The starting design was a helical minibinder of 75 residues, set against a Micrococcales protein containing a PadR transcription regulator N-terminal domain.

Target sequence: MNENTFWILTALAGGRRHGYAILRDVEELTAAKVSLRVTTLYASLERLEREGLVLRAGEEIVDGRARRYYELADGGIEALTAETERLSVRLGAAEKRLAAPRPAAIRPAPATMVWGFAG

Starting binder: PSLEEFRALVRRLRARHPRYFDEPTEESYRAFFRIVARAVRRYLRRHGPSEEAEELAADVLDEVARLFEEARRRR

Computed backbone of the complex, before any changes:
């Protein structure tokens, strides 16, 4: 699953959203490490609707502006759930290796006495 | 940019591409939507993106979907 898709589905897991709210949620969830352009977001939403991961979830008019809401489809819940399980395995493996002491390799001794006597 | 500037952009694109609304299918909607999205992105780059401008752009992109739904109902 590509990164943009993951974060869009994650934002919608918190409830239905209109398009701009999804963009803001992704920025908040990632501490601005993922920044979506609005046009990229809408291209992704069109694709995710076609793939059955996202549904149109109503519309309202606010100050003469139409706002379309989106929500996870059942297929989107399933896809996000499967992806989180996949990532959990990868995270667990990496955390175990990073927590273990690394075997020390033989390192060339620096010429430490040279700088200490010169200086 | 203002909401009316984005709406005018969509109206000009619709006039240049009338066939998508003569046969308003999901494929026609996707094709026209890509044209509009590309034009909106270019307009934002020219006029400086801001949170307000991006929110208005999102609203206009939602309006494109309504235009297609209305066209489908008239047929």
């Amino acid at each position: 699953m590509n990164e943009n898709t993951f974060w869009i589905l994650t934002a919608l897991a918190g409830g239905r959203r209109h398009g701009y709210a999804i963009l803001r949620d992704v920025e908040e969830l990632t501490a601005a490490k993922v920044s979506l352009r609005v046009t990229t977001l809408y291209a992704s939403l069109e694709r995710l609707e076609r793939e059955g991961l996202v549904l149109r979830a109503g519309e309202e008019i606010v100050d003469g502006r139409a706002r379309r809401y989106y929500e996870l489809a059942d297929g989107g819940i399933e896809a996000l759930t499967a992806e989180t399980e996949r990532l959990s395995v990868r995270l667990g493996a990496a955390e175990k290796r990073l927590a273990a002491p690394r075997p020390a390799a033989i390192r060339p001794a620096p010429a430490t006495m040279v700088w200490g006597f010169a200086g | 940019p203002s909401l009316e500037e984005f709406r005018a952009l969509v109206r000009r694109l619709r006039a240049r591409h009338p066939r998508y609304f003569d046969e308003p299918t999901e494929e026609s909607y996707r094709a026209f939507f890509r044209i509009v999205a590309r034009a909106v992105r270019r307009y934002l780059r020219r006029h400086g993106p801001s949170e307000e401008a991006e929110e208005l752009a999102a609203d206009v992109l939602d309006e494109v979907a309504r235009l297609f739904e209305e066209a489908r109902r008239r047929r």

Helix 4 of the binder made most of the contacts. It lay across the target's Tyr20, Val38 and Tyr42, and its acidic side chains paired with Arg56, Arg65, Arg67 and Arg68 on the target's strands. Helix 3 met the target's Thr39, Tyr42, Glu46 and Arg50, while helix 1 reached its Gly64 and Arg65. All structures here were predicted, and each outcome came from comparing those predictions, with nothing measured. Every trial altered the working design, meaning the best one up to that point, and was judged against it.

## Trial 1: position 55

Swapping glutamate 55 to valine was predicted to impair binding. On helix 4, Glu55 had rested against the target's Tyr20 and formed salt bridges with its Arg65 and Arg67. Valine is short and uncharged and suits helices less well, any of which may have mattered. The variant could not be placed reliably on the target.

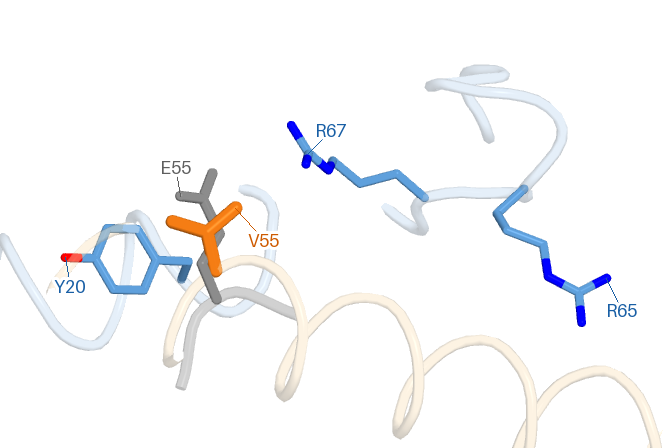
Glutamate 55 to valine, with the old side chain in gray, the new one in orange and the target's Tyr20, Arg65 and Arg67 in blue. The close-ups each come from a single predicted structure, whose polar contacts are dashed; only those that persist from model to model count as bonds in the text.

## Trial 2: positions 49 and 69

Changing proline 49 to alanine and glutamate 69 to tyrosine made the design far less likely to bind, by the model. Pro49 sat in a loop without a consistent target contact, whereas Glu69 on helix 4 paired with the target's Arg56 and Arg68. No dependable binding arrangement emerged. Losing those salt bridges is a plausible cause, but a loosened loop could also have contributed.

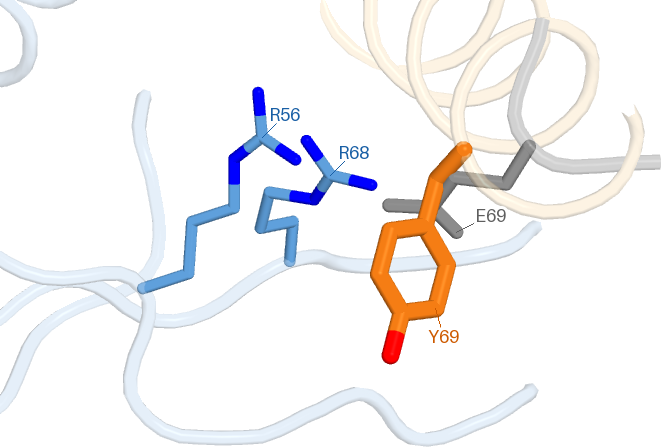
Glutamate 69 to tyrosine near the target's Arg56 and Arg68, with the variant overlaid on the earlier design's pose.

## Trial 3: position 61

The swap of leucine 61 to tyrosine was expected to enhance affinity greatly, and it entered the working design. From helix 4, leucine had touched only the target's Tyr42. Tyrosine kept that contact, extended to Val38 and Thr39, and hydrogen bonded to Thr39. Its larger ring probably covered this stretch of target helix more fully.

Contacts also shifted elsewhere. The binder's Glu26 gained a salt bridge to target Arg56, its Pro49 met Arg37, and its Glu54 hydrogen bonded to the backbone of Val38. Meanwhile, binder Leu3 and Leu56 eased away from target Arg65, and Glu55 lost its bridge to Arg67.

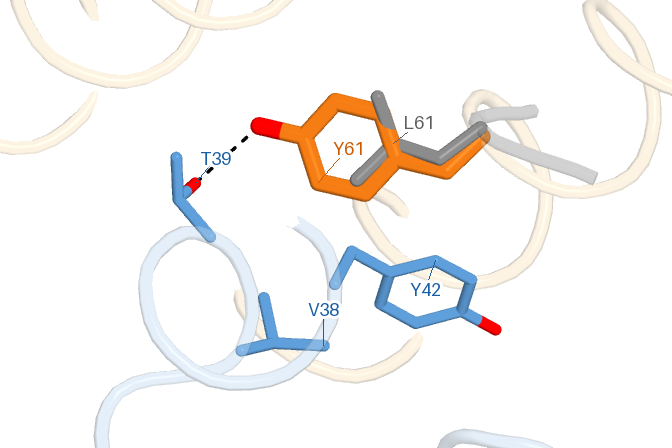
Leucine 61 to tyrosine, with the target's Val38, Thr39 and Tyr42.

## Trial 4: position 3

Predicted binding was reduced by swapping leucine 3 to tyrosine. Leu3 on helix 1 had only grazed the target's Arg65. Tyrosine settled against that arginine, and the backbone of binder Ala58 gained a hydrogen bond to target Tyr42. These added contacts did not explain the decline.

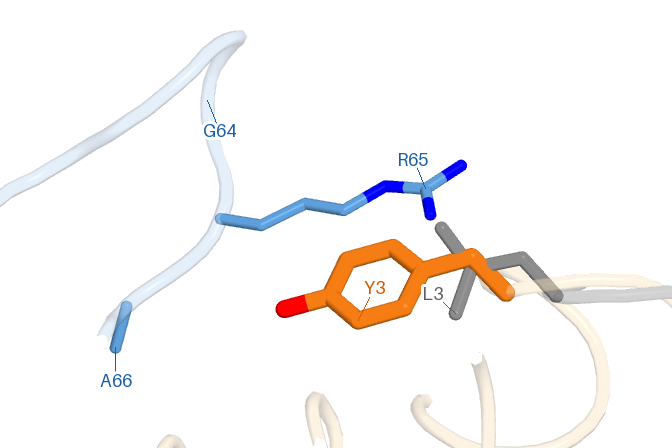
Leucine 3 to tyrosine beside the target's Gly64, Arg65 and Ala66.

## Trial 5: positions 7 and 59

Together, arginine 7 to serine and aspartate 59 to tyrosine were expected to reduce affinity. On helix 1, Arg7 had brushed the target's Gly64, and serine found no lasting partner. On helix 4, Asp59 had formed a salt bridge with target Arg65, which tyrosine merely leaned on. The ring may have fitted poorly, or the long arginine may have been useful, but the two effects were not separated.

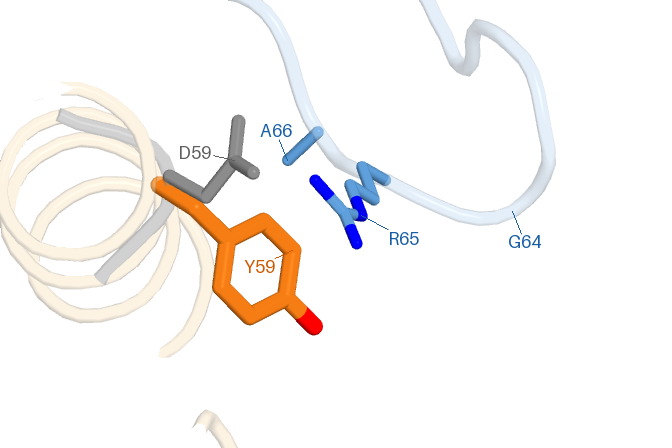
Aspartate 59 to tyrosine, with the target's Gly64, Arg65 and Ala66.

## Trial 6: positions 51 and 59

Swapping glutamate 51 to proline and aspartate 59 to asparagine was predicted to improve binding, and both were carried forward. Position 51 kept its backbone hydrogen bond to the target's Tyr20. Asn59 lay against target Arg65 without the former salt bridge, while binder Leu3 and Arg41 gained contacts with target Arg65 and Thr39, respectively. Proline often suits the first turn of a helix and may have steadied helix 4, though neither swap could be credited alone.

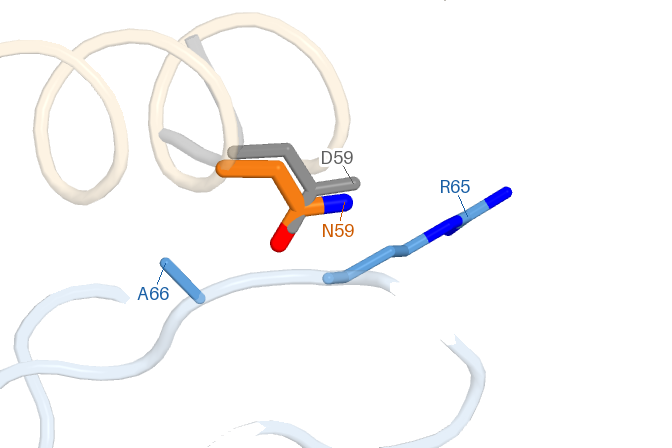
Aspartate 59 to asparagine beside the target's Arg65 and Ala66.

## Trial 7: position 55

After the swap of glutamate 55 to aspartate, the design was much less likely to bind, by the model. In the working design Glu55 lay against the target's Tyr20, but the variant had no convincing placement. Aspartate keeps the charge with one fewer methylene group, which suggested that reach or helix preference mattered here and that charge alone was insufficient.

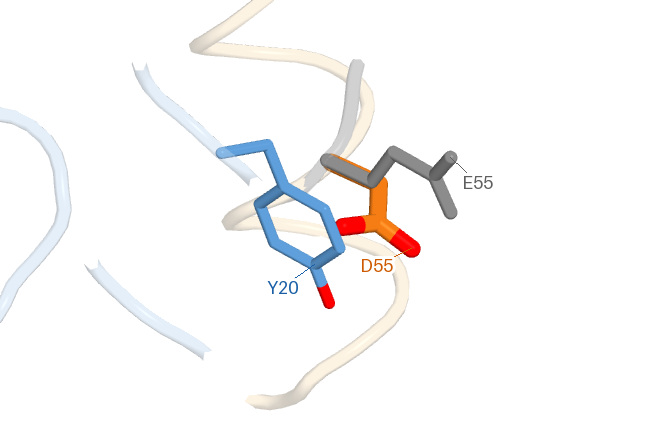
Glutamate 55 to aspartate near the target's Tyr20, superimposed on the earlier design's pose.

## Trial 8: position 33

Predicted binding was improved by changing phenylalanine 33 to leucine, and the swap was kept. Phe33 on helix 3 had pressed against the target's Tyr42, whereas leucine made no regular target contact. Binder Val40 and Ala57 now met target Thr39 and Val38, respectively. In exchange, binder Tyr61 lost its hydrogen bond to Thr39, Asp62 its packing against Tyr42, and Arg66 its contact with target Ile61. Removing the bulky ring may have let the helices seat more comfortably.

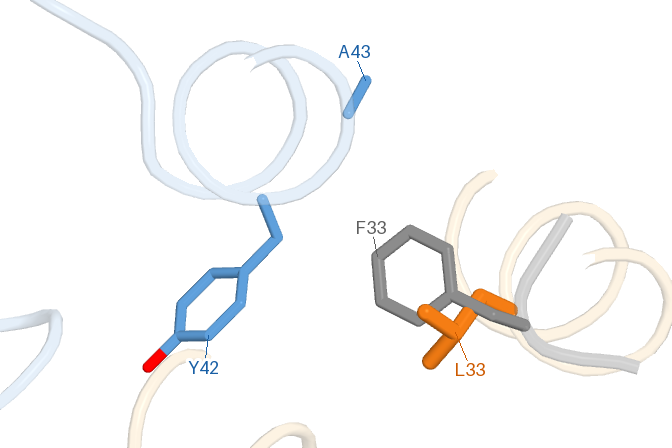
Phenylalanine 33 to leucine, with the target's Tyr42 and Ala43.

## Trial 9: position 61

Swapping tyrosine 61 to histidine was expected to reduce affinity sharply. Tyr61 had spanned the target's Val38, Thr39 and Tyr42, and with histidine the binder's position became uncertain. The smaller, more polar ring probably could not cover that patch, consistent with leucine also faring worse than tyrosine.

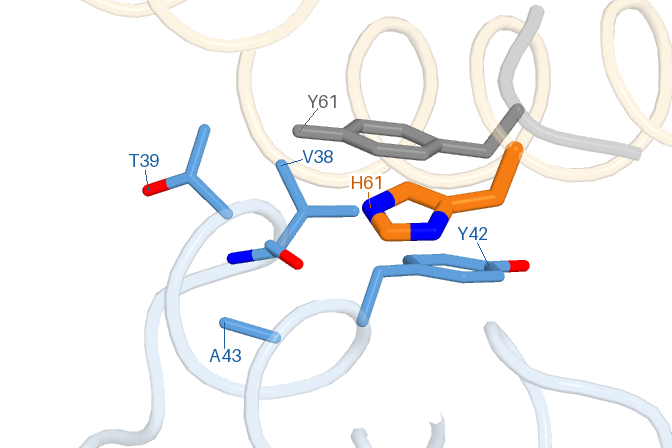
Tyrosine 61 to histidine by the target's Val38, Thr39 and Tyr42, overlaid on the earlier design's pose.

## Trial 10: position 30

The swap of arginine 30 to glutamate was predicted to impair binding severely. Arg30 on helix 3 had touched the target's Glu46 and Arg50, forming a salt bridge with the former despite the like charge of the latter. The variant gave no trustworthy complex. Glutamate might in principle pair with Arg50, but repulsion from Glu46 and the loss of arginine's long side chain probably counted for more.

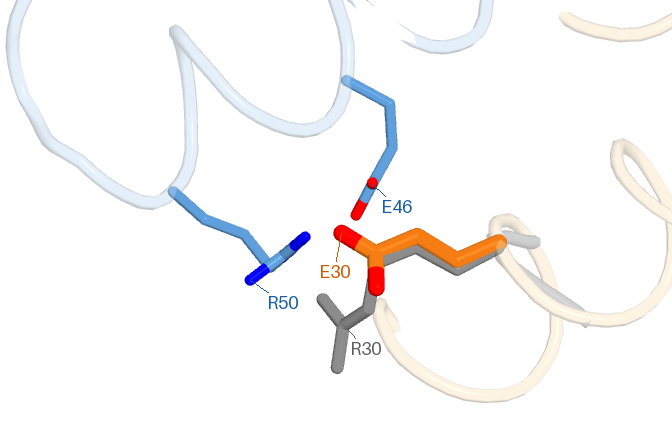
Arginine 30 to glutamate near the target's Glu46 and Arg50, placed on the earlier design's pose.

## Trial 11: position 58

Predicted binding was essentially unchanged by alanine 58 to serine, so alanine stayed. Both residues nestled against the target's Tyr20 and Tyr42 from helix 4 and made a backbone hydrogen bond to Tyr42. The site appeared to have room for a hydroxyl without gaining anything from it.

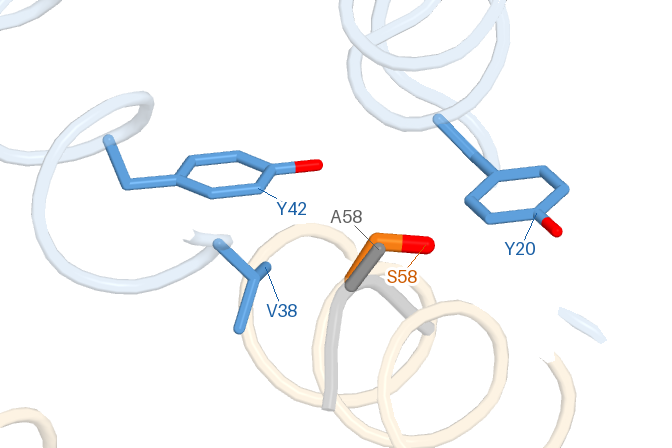
Alanine 58 to serine among the target's Tyr20, Val38 and Tyr42.

## Trial 12: position 62

Changing aspartate 62 to isoleucine left the design far less likely to bind, by the model. Asp62 on helix 4 had lain along the target's Ala66, Arg67 and Arg68, hydrogen bonding to Tyr42 and to the backbone of Arg68. It thus linked a target helix and strand. Isoleucine's side chain can make neither bond, which may be why the variant found no clear seat.

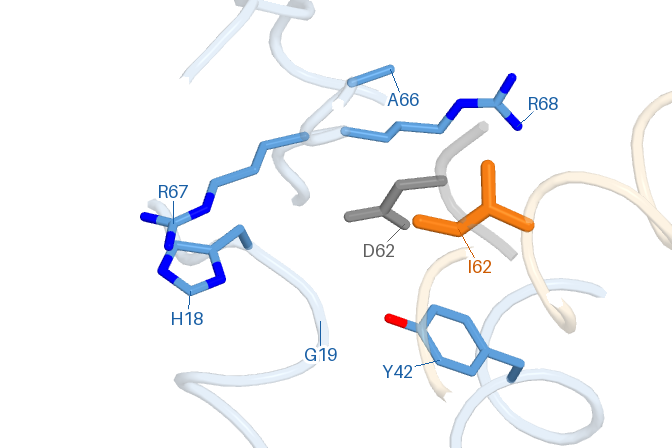
Aspartate 62 to isoleucine, with the target's Tyr42, Ala66, Arg67 and Arg68.

## Trial 13: positions 3 and 65

Combining leucine 3 to tyrosine with alanine 65 to glycine left predicted binding about the same, and neither was kept. Tyr3 touched the target's Arg65 as leucine had. On helix 4, Gly65 replaced alanine's packing against target Arg68 with a backbone hydrogen bond. Binder Arg7 also lost its hydrogen bond to the backbone of target Gly64, with no evident net cost.

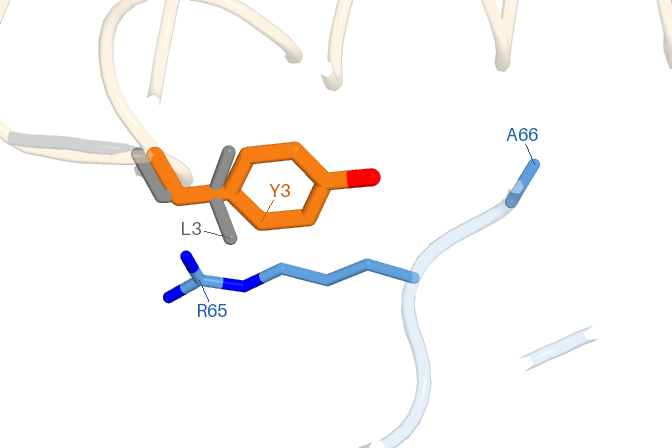
Leucine 3 to tyrosine next to the target's Arg65 and Ala66.

## Trial 14: position 65

On its own, alanine 65 to glycine was expected to leave affinity much as it was, and it was not adopted. Packing against the target's Arg68 again gave way to a backbone hydrogen bond, so the methyl group seemed dispensable. This also implied that binder Tyr3 had been roughly neutral in trial 13, although it was unfavorable in the earlier setting of trial 4.

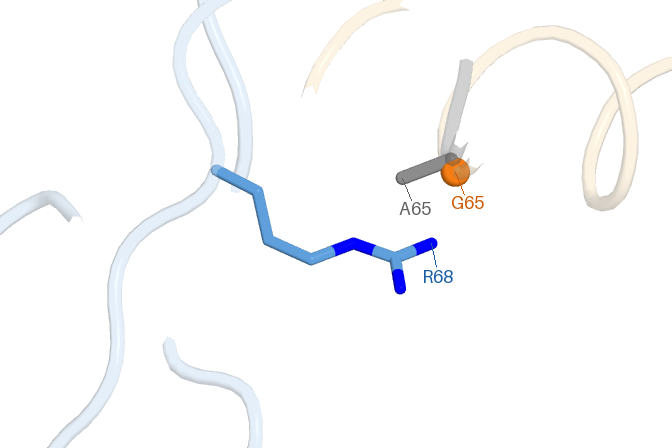
Alanine 65 to glycine beside the target's Arg68.

## Trial 15: position 49

With proline 49 swapped to tryptophan, the design was about as likely to bind, by the model, and proline remained. This loop residue had skimmed the target's Arg37, and tryptophan made fuller contact with it. Aromatic rings can pair well with arginine, but here the extra contact brought no clear benefit.

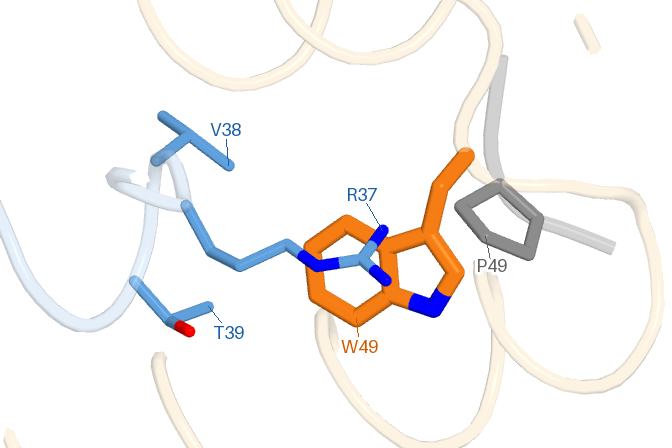
Proline 49 to tryptophan, with the target's Arg37, Val38 and Thr39.

## Trial 16: position 55

Predicted binding was greatly reduced by glutamate 55 to tryptophan. Glutamate had rested on the target's Tyr20, while the variant could not be positioned with confidence. The indole may have been too bulky, and it also removed a negative charge near the target's arginine-rich strand.

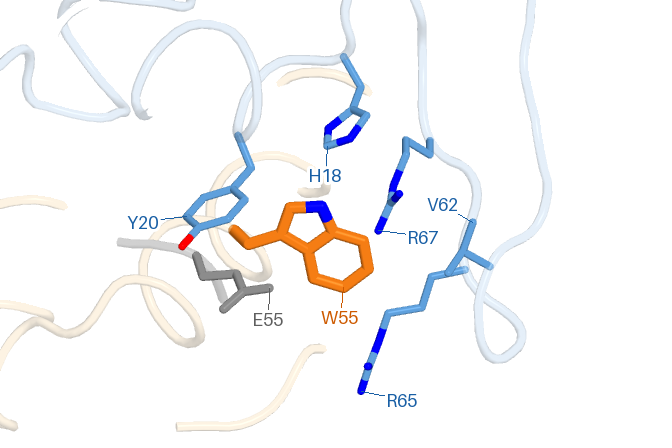
Glutamate 55 to tryptophan near the target's His18, Tyr20, Arg65 and Arg67.

## Trial 17: positions 55 and 58

Swapping glutamate 55 to leucine and alanine 58 to serine was predicted to impair binding markedly. Leu55 still touched the target's Tyr20. Ser58 stayed against target Tyr42 but lost the backbone hydrogen bond to it and the contact with Tyr20, and binder Asp62 lost its bond to the backbone of target Arg68. Because serine alone had been neutral in trial 11, leucine was the likelier cause, by itself or in combination. Simply touching Tyr20 apparently could not stand in for glutamate.

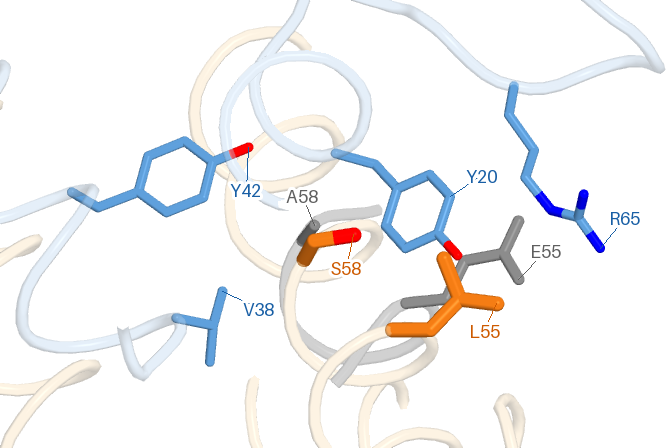
Glutamate 55 to leucine and alanine 58 to serine, with the target's Tyr20, Val38, Tyr42 and Arg65.

## Trial 18: positions 62 and 65

Aspartate 62 to asparagine, paired with alanine 65 to glutamine, was expected to reduce affinity substantially. Asp62 had hydrogen bonded to the target's Tyr42 and Arg68 backbone, and Ala65 had touched Arg68. No reliable complex was obtained. Asparagine loses the charge and replaces an acceptor oxygen with a donor group, which may have disrupted those bonds, but crowding by glutamine could not be excluded.

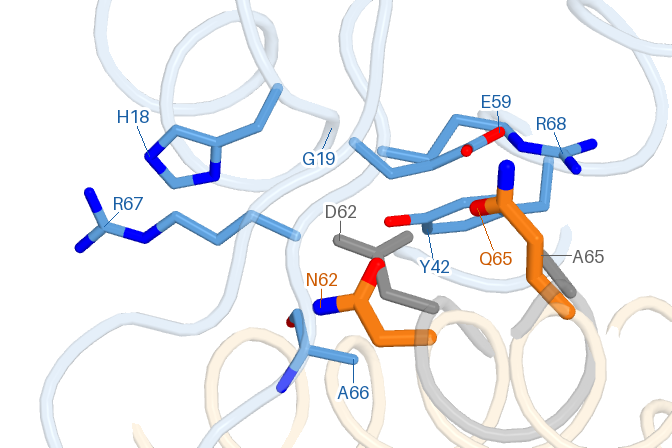
Aspartate 62 to asparagine and alanine 65 to glutamine near the target's Tyr42, Ala66, Arg67 and Arg68, overlaid on the earlier design's pose.

## The resulting design

The best design overall came from trial 8: PSLEEFRALVRRLRARHPRYFDEPTEESYRAFLRIVARAVRRYLRRHGPSPEAEELAANVYDEVARLFEEARRRR

It carried phenylalanine 33 to leucine, glutamate 51 to proline, aspartate 59 to asparagine and leucine 61 to tyrosine. By the model, it was far more likely to bind than the start, and its interface was predicted with confidence.

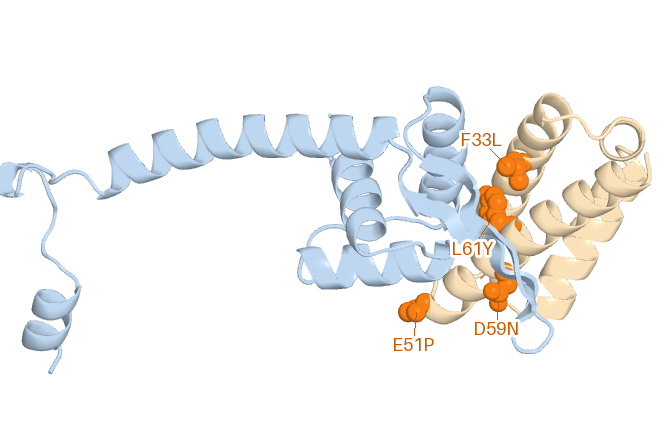
The whole final complex, with the target in pale blue, the binder in pale orange and the side chains that differ from the start as orange spheres.

## What the predictions favored

The predictions favored an interface carried mainly by binder helix 4. They preferred tyrosine at 61 to cover the target's Val38, Thr39 and Tyr42, aspartate at 62 to bond with its Tyr42 and Arg68 backbone, and glutamate at 55 against its Tyr20. Helix 3 did best with arginine at 30, facing target Glu46, and leucine rather than phenylalanine at 33. Binder Pro51 and Asn59 were favored as a pair, while the case for keeping Glu69 opposite the target's arginines rested on a double swap.

Small residues were tolerated at binder positions 58 and 65, and aromatic rings at 3 and 49 offered no predicted gain. The changes to avoid were shortening Glu55 or making it hydrophobic, shrinking Tyr61, removing the carboxylate of Asp62 and reversing the charge of Arg30.